# Editing a minibinder against a bacterial molybdenum cofactor biosynthesis protein

The target is a bacterial molybdenum cofactor biosynthesis protein.

Target sequence: MNTLEIEWRHLEKDGSTCIRCTDTGQALNEVVAKLAEECRPHGWEIKYKETKLTEEDITESNMILFNGVPIESVIPEAKASESHCESCCEITGEPTTSCRTLEIKDQLYEGIPASIVREAICELAQCCK

Starting binder sequence: SRRYERYRRVFEYFREEAEEEGLVLTEDDFERVERLALEDEGFTLADFIQELQEIIAEIRRNQ

In silico complex, binder last:
């Protein structure tokens, strides 16, 4: 049995997180639940871990890691980028806070959608149809 | 090939991470793990990651 450990690193302060992290977290909850069932017959167990960050680690916020490898290293033509994050500014107290985005070709994703997370898992474990 | 491109992307990530802690991954390391994939039809990208992690761990122990 092989294990795919998914880690989501996100900024959180006083129980609050930014909008893009909220969207990513919802996508992860959906995908992990579904793919755990789909991947088990292929010999893969899916484990999921949240790592809550403080503002000093904000450059790592909204990272998704698969066995330690970031999603942008798994998805073809993907790269990490940044954009101004107003909701992150509200958390950090800094007016010019930028947070991670995922760029794939011409598409920019502030909240990482479930379909992209699914693609990454399928690529890693080849357990999807 | 798409398989080679995926291995290369993951290897470059690990090479950059290793460099930040003063470790060196070489093209020989890449080719060694790639040969394992050629010898095993069931070799996945996750297996590739595991092999690289083992190589890095060995390098770290020998520091």
């Amino acid at each position: 049995m092989n294990t795919l450990e998914i880690e989501w690193r996100h900024l959180e302060k006083d129980g609050s997180t930014c909008i893009r992290c909220t969207d990513t977290g919802q996508a992860l909850n959906e995908v992990v639940a579904k793919l755990a069932e789909e991947c088990r017959p292929h010999g893969w167990e899916i484990k999921y871990k949240e790592t809550k960050l403080t503002e000093e680690d904000i450059t790592e916020s909204n990272m998704i890691l698969f066995n330690g490898v970031p999603i942008e290293s798994v998805i073809p033509e993907a790269k990490a980028s940044e954009s101004h994050c107003e909701s992150c500014c509200e958390i950090t107290g800094e007016p010019t806070t930028s947070c991670r985005t995922l760029e794939i070709k011409d598409q920019l994703y502030e909240g990482i959608p479930a379909s992209i997370v699914r693609e990454a898992i399928c690529e890693l474990a080849q357990c999807c149809k | 090939s798409r398989r080679y491109e995926r291995y290369r992307r993951v290897f470059e990530y690990f090479r950059e991470e290793a460099e930040e802690e003063g470790l060196v991954l070489t093209e020989d390391d890449f080719e060694r793990v790639e040969r394992l994939a050629l010898e095993d039809e069931g070799f996945t990208l996750a297996d590739f990651i595991q092999e690289l992690q083992e190589i890095i761990a060995e390098i770290r122990r020998n520091q």

All structures and outcomes here are computed predictions, plausible but untested by measurement.

## Trial 1: R6L/V10S/Q63N

In the binder's first helix, R6 forms a salt bridge with target E123, and V10 grazes target S73. The binder's last residue, Q63, makes no lasting contact. Flagging R6L/V10S/Q63N: it is predicted to bind more loosely than the starting design, so it is dropped.

L6 lies against target V74, I75, P76 and E123, while S10 only brushes the surface. Binder Y13 loses contact with target S73. With three simultaneous edits, none can be singled out as the cause.

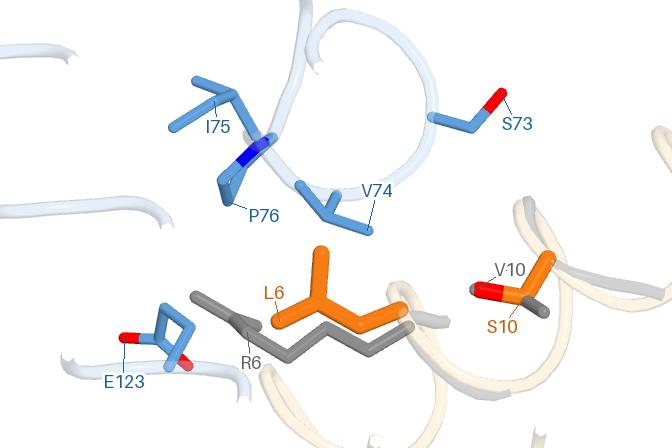
R6L and V10S near target S73, V74, I75, P76 and E123, with old side chains gray, new ones orange and target residues blue. Only one of the repeated predictions is pictured each time, with dashes for its possible hydrogen bonds; some don't hold up in repeat predictions, and the text doesn't count them.

## Trial 2: Q50I

Binder Q50, in the third helix, has no regular partner on the target. In the prediction, the Q50I change seems to do almost nothing, and Q50 stays.

I50 reaches target N2 and W44, and binder D47 gains a hydrogen bond to that same N2. Extra contacts do not necessarily make a better design.

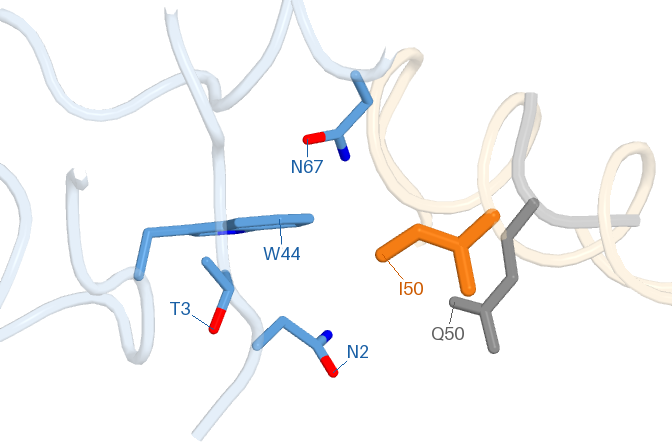
Q50I with target N2, T3, W44 and N67.

## Trial 3: L38K

Binder L38 sits in the second helix, off the interface. So, L38K versus the best design so far: they are predicted to bind about equally, and L38 is retained.

K38 also stays clear of the target, which probably explains why adding a charge here matters so little.

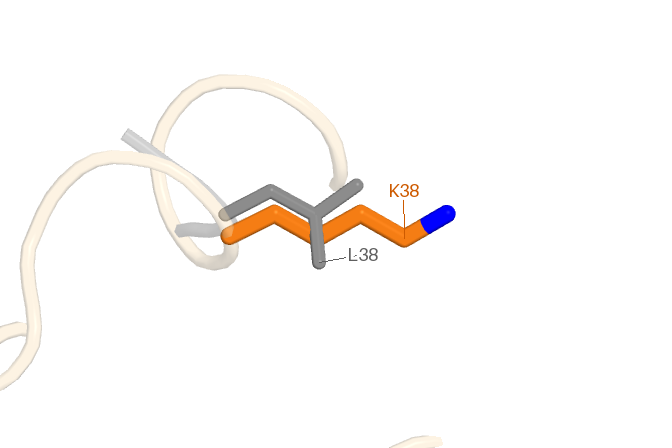
L38K, with no target residue near enough to draw.

## Trial 4: R9F

From the first helix, binder R9 hydrogen-bonds to the target backbone at E72, I75 and A78. R9F is a large predicted loss for binding and is discarded.

The variant cannot be placed reliably on the target, so there are no new contacts to read. Arginine can donate hydrogen bonds to several backbone carbonyls at once, and a phenyl ring cannot, so the edit probably removes an anchor.

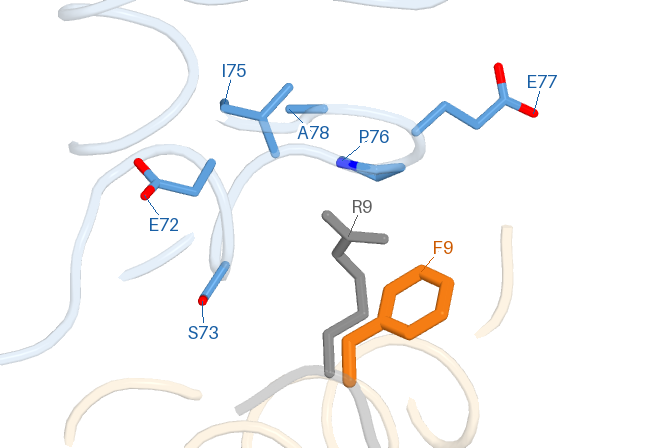
R9F with target E72, S73, I75, P76, E77 and A78.

## Trial 5: A46F

Binder A46, in the third helix, rests on target W44 and shares a backbone hydrogen bond with target L124. One would expect the A46F variant to bind more tightly than the best design so far, and it is carried forward.

F46 touches target N2, L4, W44 and L124, although the backbone bond is no longer seen. The ring may compensate by covering more of this largely nonpolar patch.

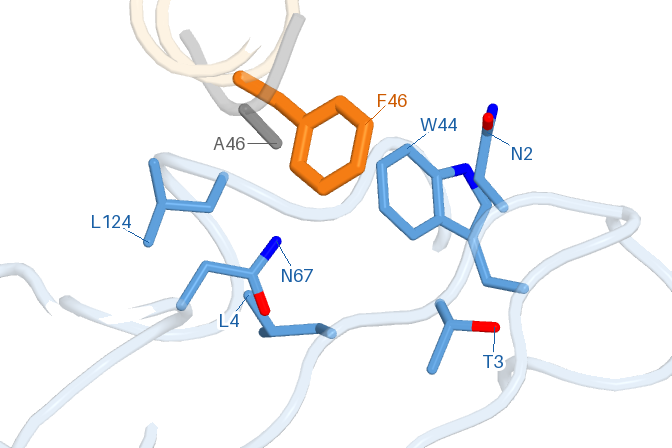
A46F with target N2, L4, W44 and L124.

## Trial 6: R6Q

This edit removes the charge that binder R6 pairs with target E123. R6Q leaves the binder's predicted hold on the target about as it was, and it is not adopted.

Q6 hydrogen-bonds to target E123 and the backbone of V74, and touches P76. These neutral contacts appear able to stand in for the salt bridge.

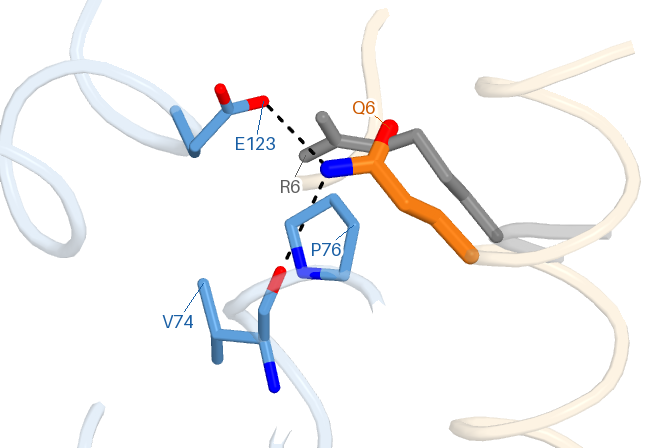
R6Q with target V74, P76 and E123.

## Trial 7: F14Y/F46W/I49M

Binder F14 in the first helix and I49 in the third both lean on target V69, while binder F46 covers the patch around target W44. Flagging F14Y/F46W/I49M: it is predicted to bind far more loosely than the best design so far, and is set aside.

No dependable bound arrangement emerges. An added hydroxyl, a larger ring or a more flexible chain could each disturb nonpolar packing, but this trial cannot separate them.

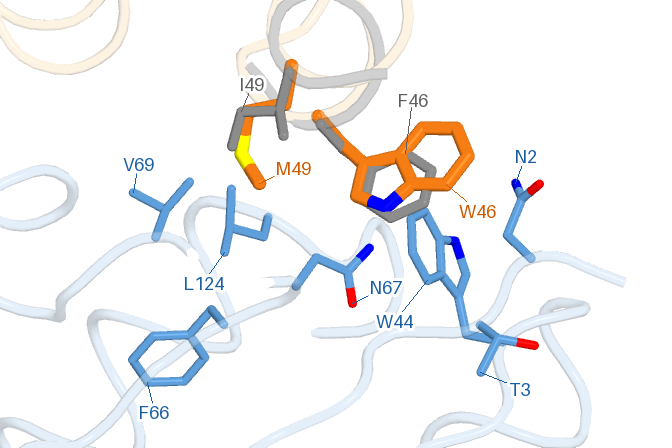
F46W and I49M with target N2, W44, F66, V69 and L124.

## Trial 8: Y13E

Binder Y13, in the first helix, lies against target P70 and hydrogen-bonds to the backbone of target G68. The Y13E change seems to hurt predicted binding, so Y13 stays.

E13 still touches target P70 and finds a hydrogen bond to S73, but it sits close to the target's negatively charged E72. Repulsion and the loss of the aromatic ring probably both contribute.

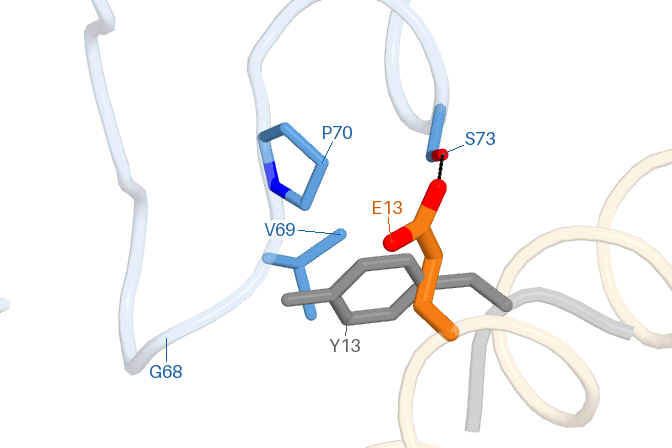
Y13E with target G68, V69, P70 and S73.

## Trial 9: L45V

Binder L45 begins the third helix, next to F46, and contacts target L124. So, L45V versus the best design so far: the variant is predicted to bind far more weakly, and is not kept.

V45 still contacts target L124, so the contacts do not explain the drop. The shorter, branched side chain may sit poorly in this particular version of the binder.

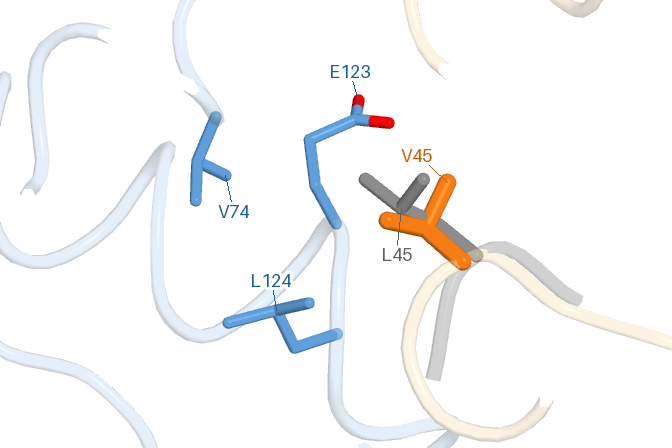
L45V with target V74, E123 and L124.

## Trial 10: R6F/R9E/F14V

Along the binder's first helix, R6 pairs with target E123, R9 bonds to the target backbone at E72 and A78, and F14 rests on target V69. R6F/R9E/F14V is a large loss for modelled binding, and none of it is kept.

F6 spreads over target S73 through P76, but E9 disengages and V14 scarcely reaches target V69. Binder Y13 also loses its bond to target G68. Given trial 4, losing R9 is a likely contributor, though its share is not isolated.

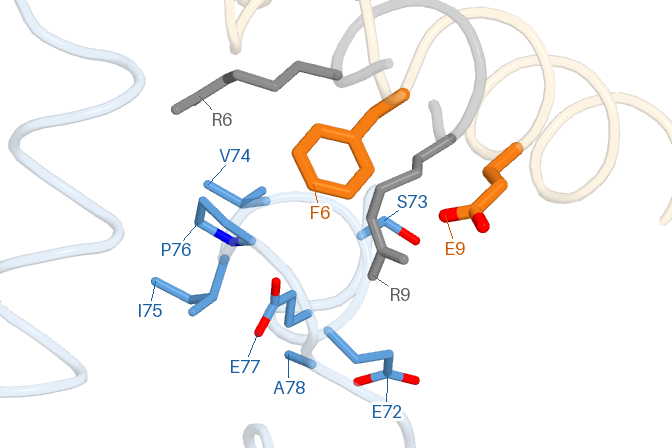
R6F and R9E with the target stretch from E72 to A78.

## Trial 11: R6E/F14M/T44Q

Binder R6 and F14 meet target E123 and V69, respectively, and binder T44, in the loop before the third helix, touches target Q126. One would expect the R6E/F14M/T44Q variant to bind more weakly than the best design so far, so it is dropped.

M14 and Q44 keep the same partners, but E6 brings a negative charge next to target E123, and binder Y13 loses its bond to target G68. Repulsion is a plausible cause, although the other edits may contribute.

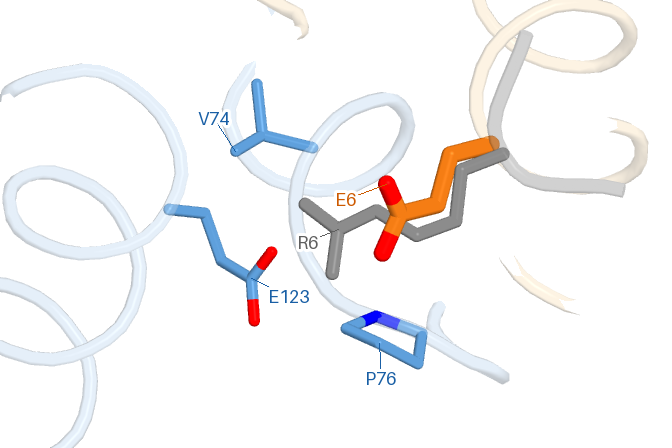
R6E with target V74, P76 and E123.

## Trial 12: R6L

Leucine again replaces binder R6, the salt-bridge partner of target E123, now as a single edit. R6L leaves the binder's predicted hold on the target tighter, and it joins A46F in the best design so far.

L6 nestles against target V74, I75, P76 and E123. Binder R2 takes over the salt bridge, and binder E5 bonds to the backbone of target E77. The design probably benefits from adding nonpolar contact while keeping a charge pair. The loss in trial 1 may therefore reflect the accompanying edits or the different background.

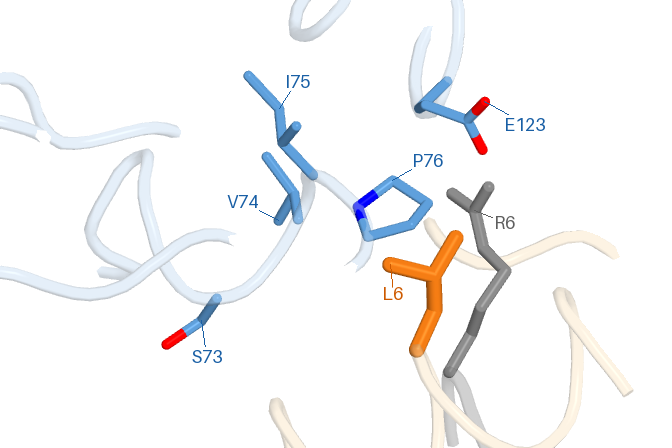
R6L with target S73, V74, I75, P76 and E123.

## Trial 13: E5M/L6Y/F46A

In the first helix, binder E5 touches target P76 and bonds to the E77 backbone, while binder L6 covers target V74 through P76 and E123. Binder F46 contacts target N2, T3, L4, W44 and L124. Flagging E5M/L6Y/F46A: it is predicted to bind more tightly than the best design so far, and all three edits are carried forward.

M5 rests on target P76. Y6 touches target I75, P76 and E123 and hydrogen-bonds to E119. The restored A46 regains its backbone bond with target L124, while binder Y13 loses its bond to target G68. The new bonds may outweigh the lost contacts, but this does not show that F46A helps alone.

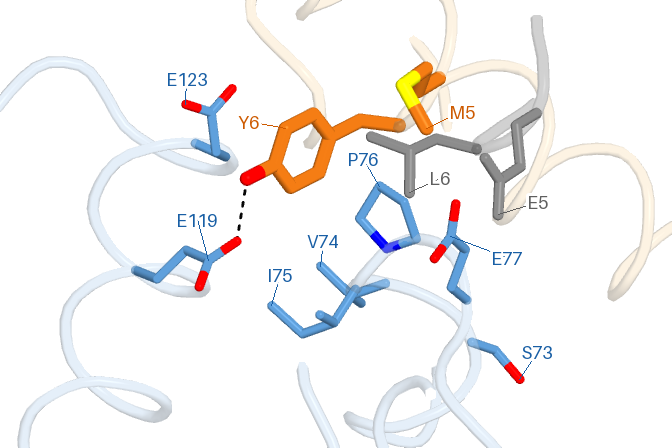
L6Y and E5M with target I75, P76, E77, E119 and E123.

## Trial 14: Y6L

Binder Y6 combines contact around target P76 with a hydrogen bond to target E119. The Y6L change seems to hurt computed binding, so Y6 remains.

L6 touches target V74, P76 and E123 but has no hydroxyl to offer E119, which binder R2 now pairs with. Binder R9 and Y13 both lose contact with target S73. This single edit isolates an advantage for tyrosine, probably its ability to pack and hydrogen-bond at once.

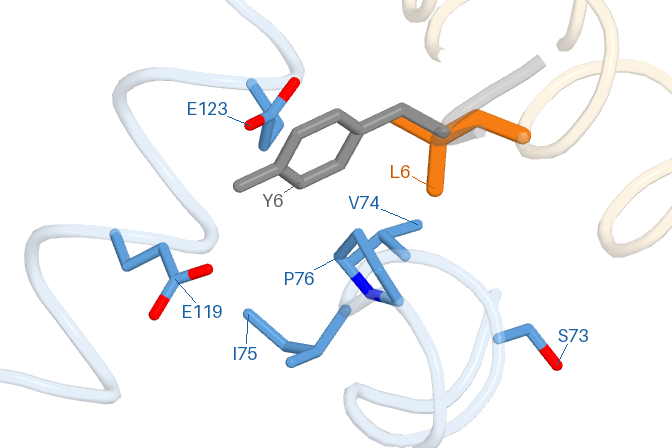
Y6L with target V74, I75, P76, E119 and E123.

## Trial 15: E41Q

Binder E41, in a loop, only skims target Q126. So, E41Q versus the best design so far: predicted binding is about the same, and E41 stays.

Q41 makes the same glancing contact, suggesting that charge matters little at this edge of the interface.

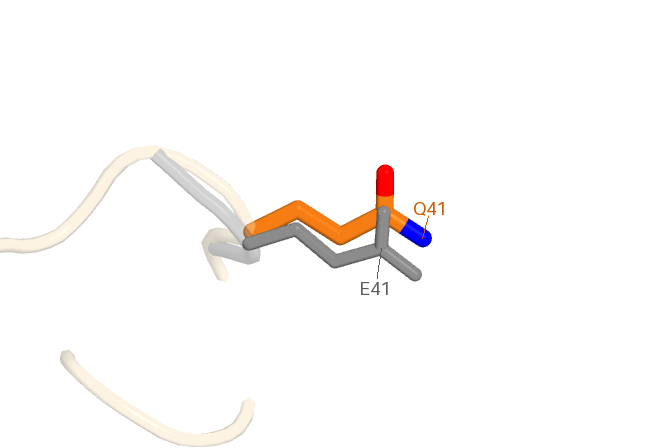
E41Q, with no target residue within drawing range.

## Trial 16: L45V

Binder L45 now touches target E123 and L124 and shares a backbone hydrogen bond with that E123. L45V is a predicted gain for binding and is adopted.

V45 keeps those contacts. Binder Y6 and R9 now also touch target V74, and binder T44 reaches target L124, so the smaller side chain may let the binder settle closer. The same edit fares far worse in trial 9, where the binder has E5, R6 and F46 instead of M5, Y6 and A46. The neighbor at position 46 is a tempting explanation, but no trial isolates it.

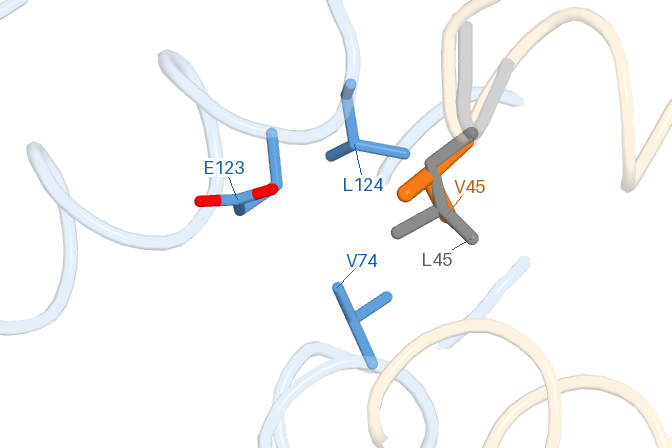
L45V beside target V74, E123 and L124.

## The final design

The best design overall comes from trial 16. It differs from the start by E5M/R6Y/L45V and is predicted to bind far more tightly, with a confidently modelled interface.

Final binder sequence: SRRYMYYRRVFEYFREEAEEEGLVLTEDDFERVERLALEDEGFTVADFIQELQEIIAEIRRNQ

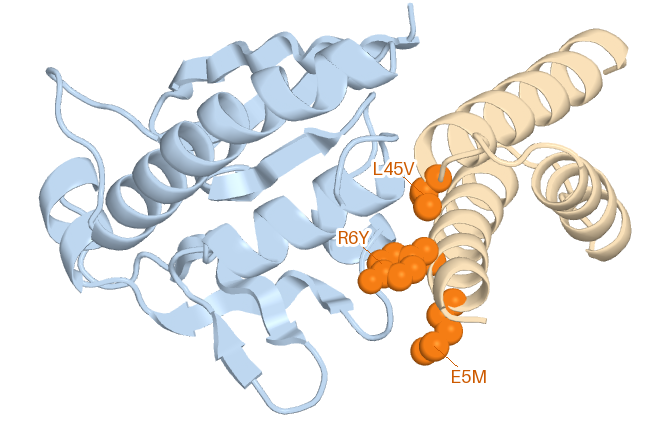
The whole final complex, with the target pale blue, the binder pale orange and side chains that differ from the start as orange spheres.

## What this target wants from a binder

Along the binder's first helix, the predictions favor arginine at position 9, where it bonds to the target backbone at E72 and A78. Position 6 does best with tyrosine, which covers target V74 through P76 and hydrogen-bonds to E119, while binder R2 and R3 supply salt bridges to target E123. Tyrosine also suits position 13, against target V69, P70 and S73. Binder M5 touches target P76, and binder F14 and I49 give nonpolar cover to target V69, though none of these three is tested alone.

Around the start of the third helix, the predictions favor a close fit of small side chains: binder T44, V45 and A46 hydrogen-bond to the target backbone at E123 and L124, beside target W44. Size preferences here depend on context, since phenylalanine at 46 helps the starting design, and valine at 45 helps in one background and hurts badly in another.

The predictions disfavor replacing binder R9, placing acidic side chains beside target E72 and possibly E123, and making F14Y/F46W/I49M together. The edits tried at binder positions 38, 41 and 50 make little predicted difference.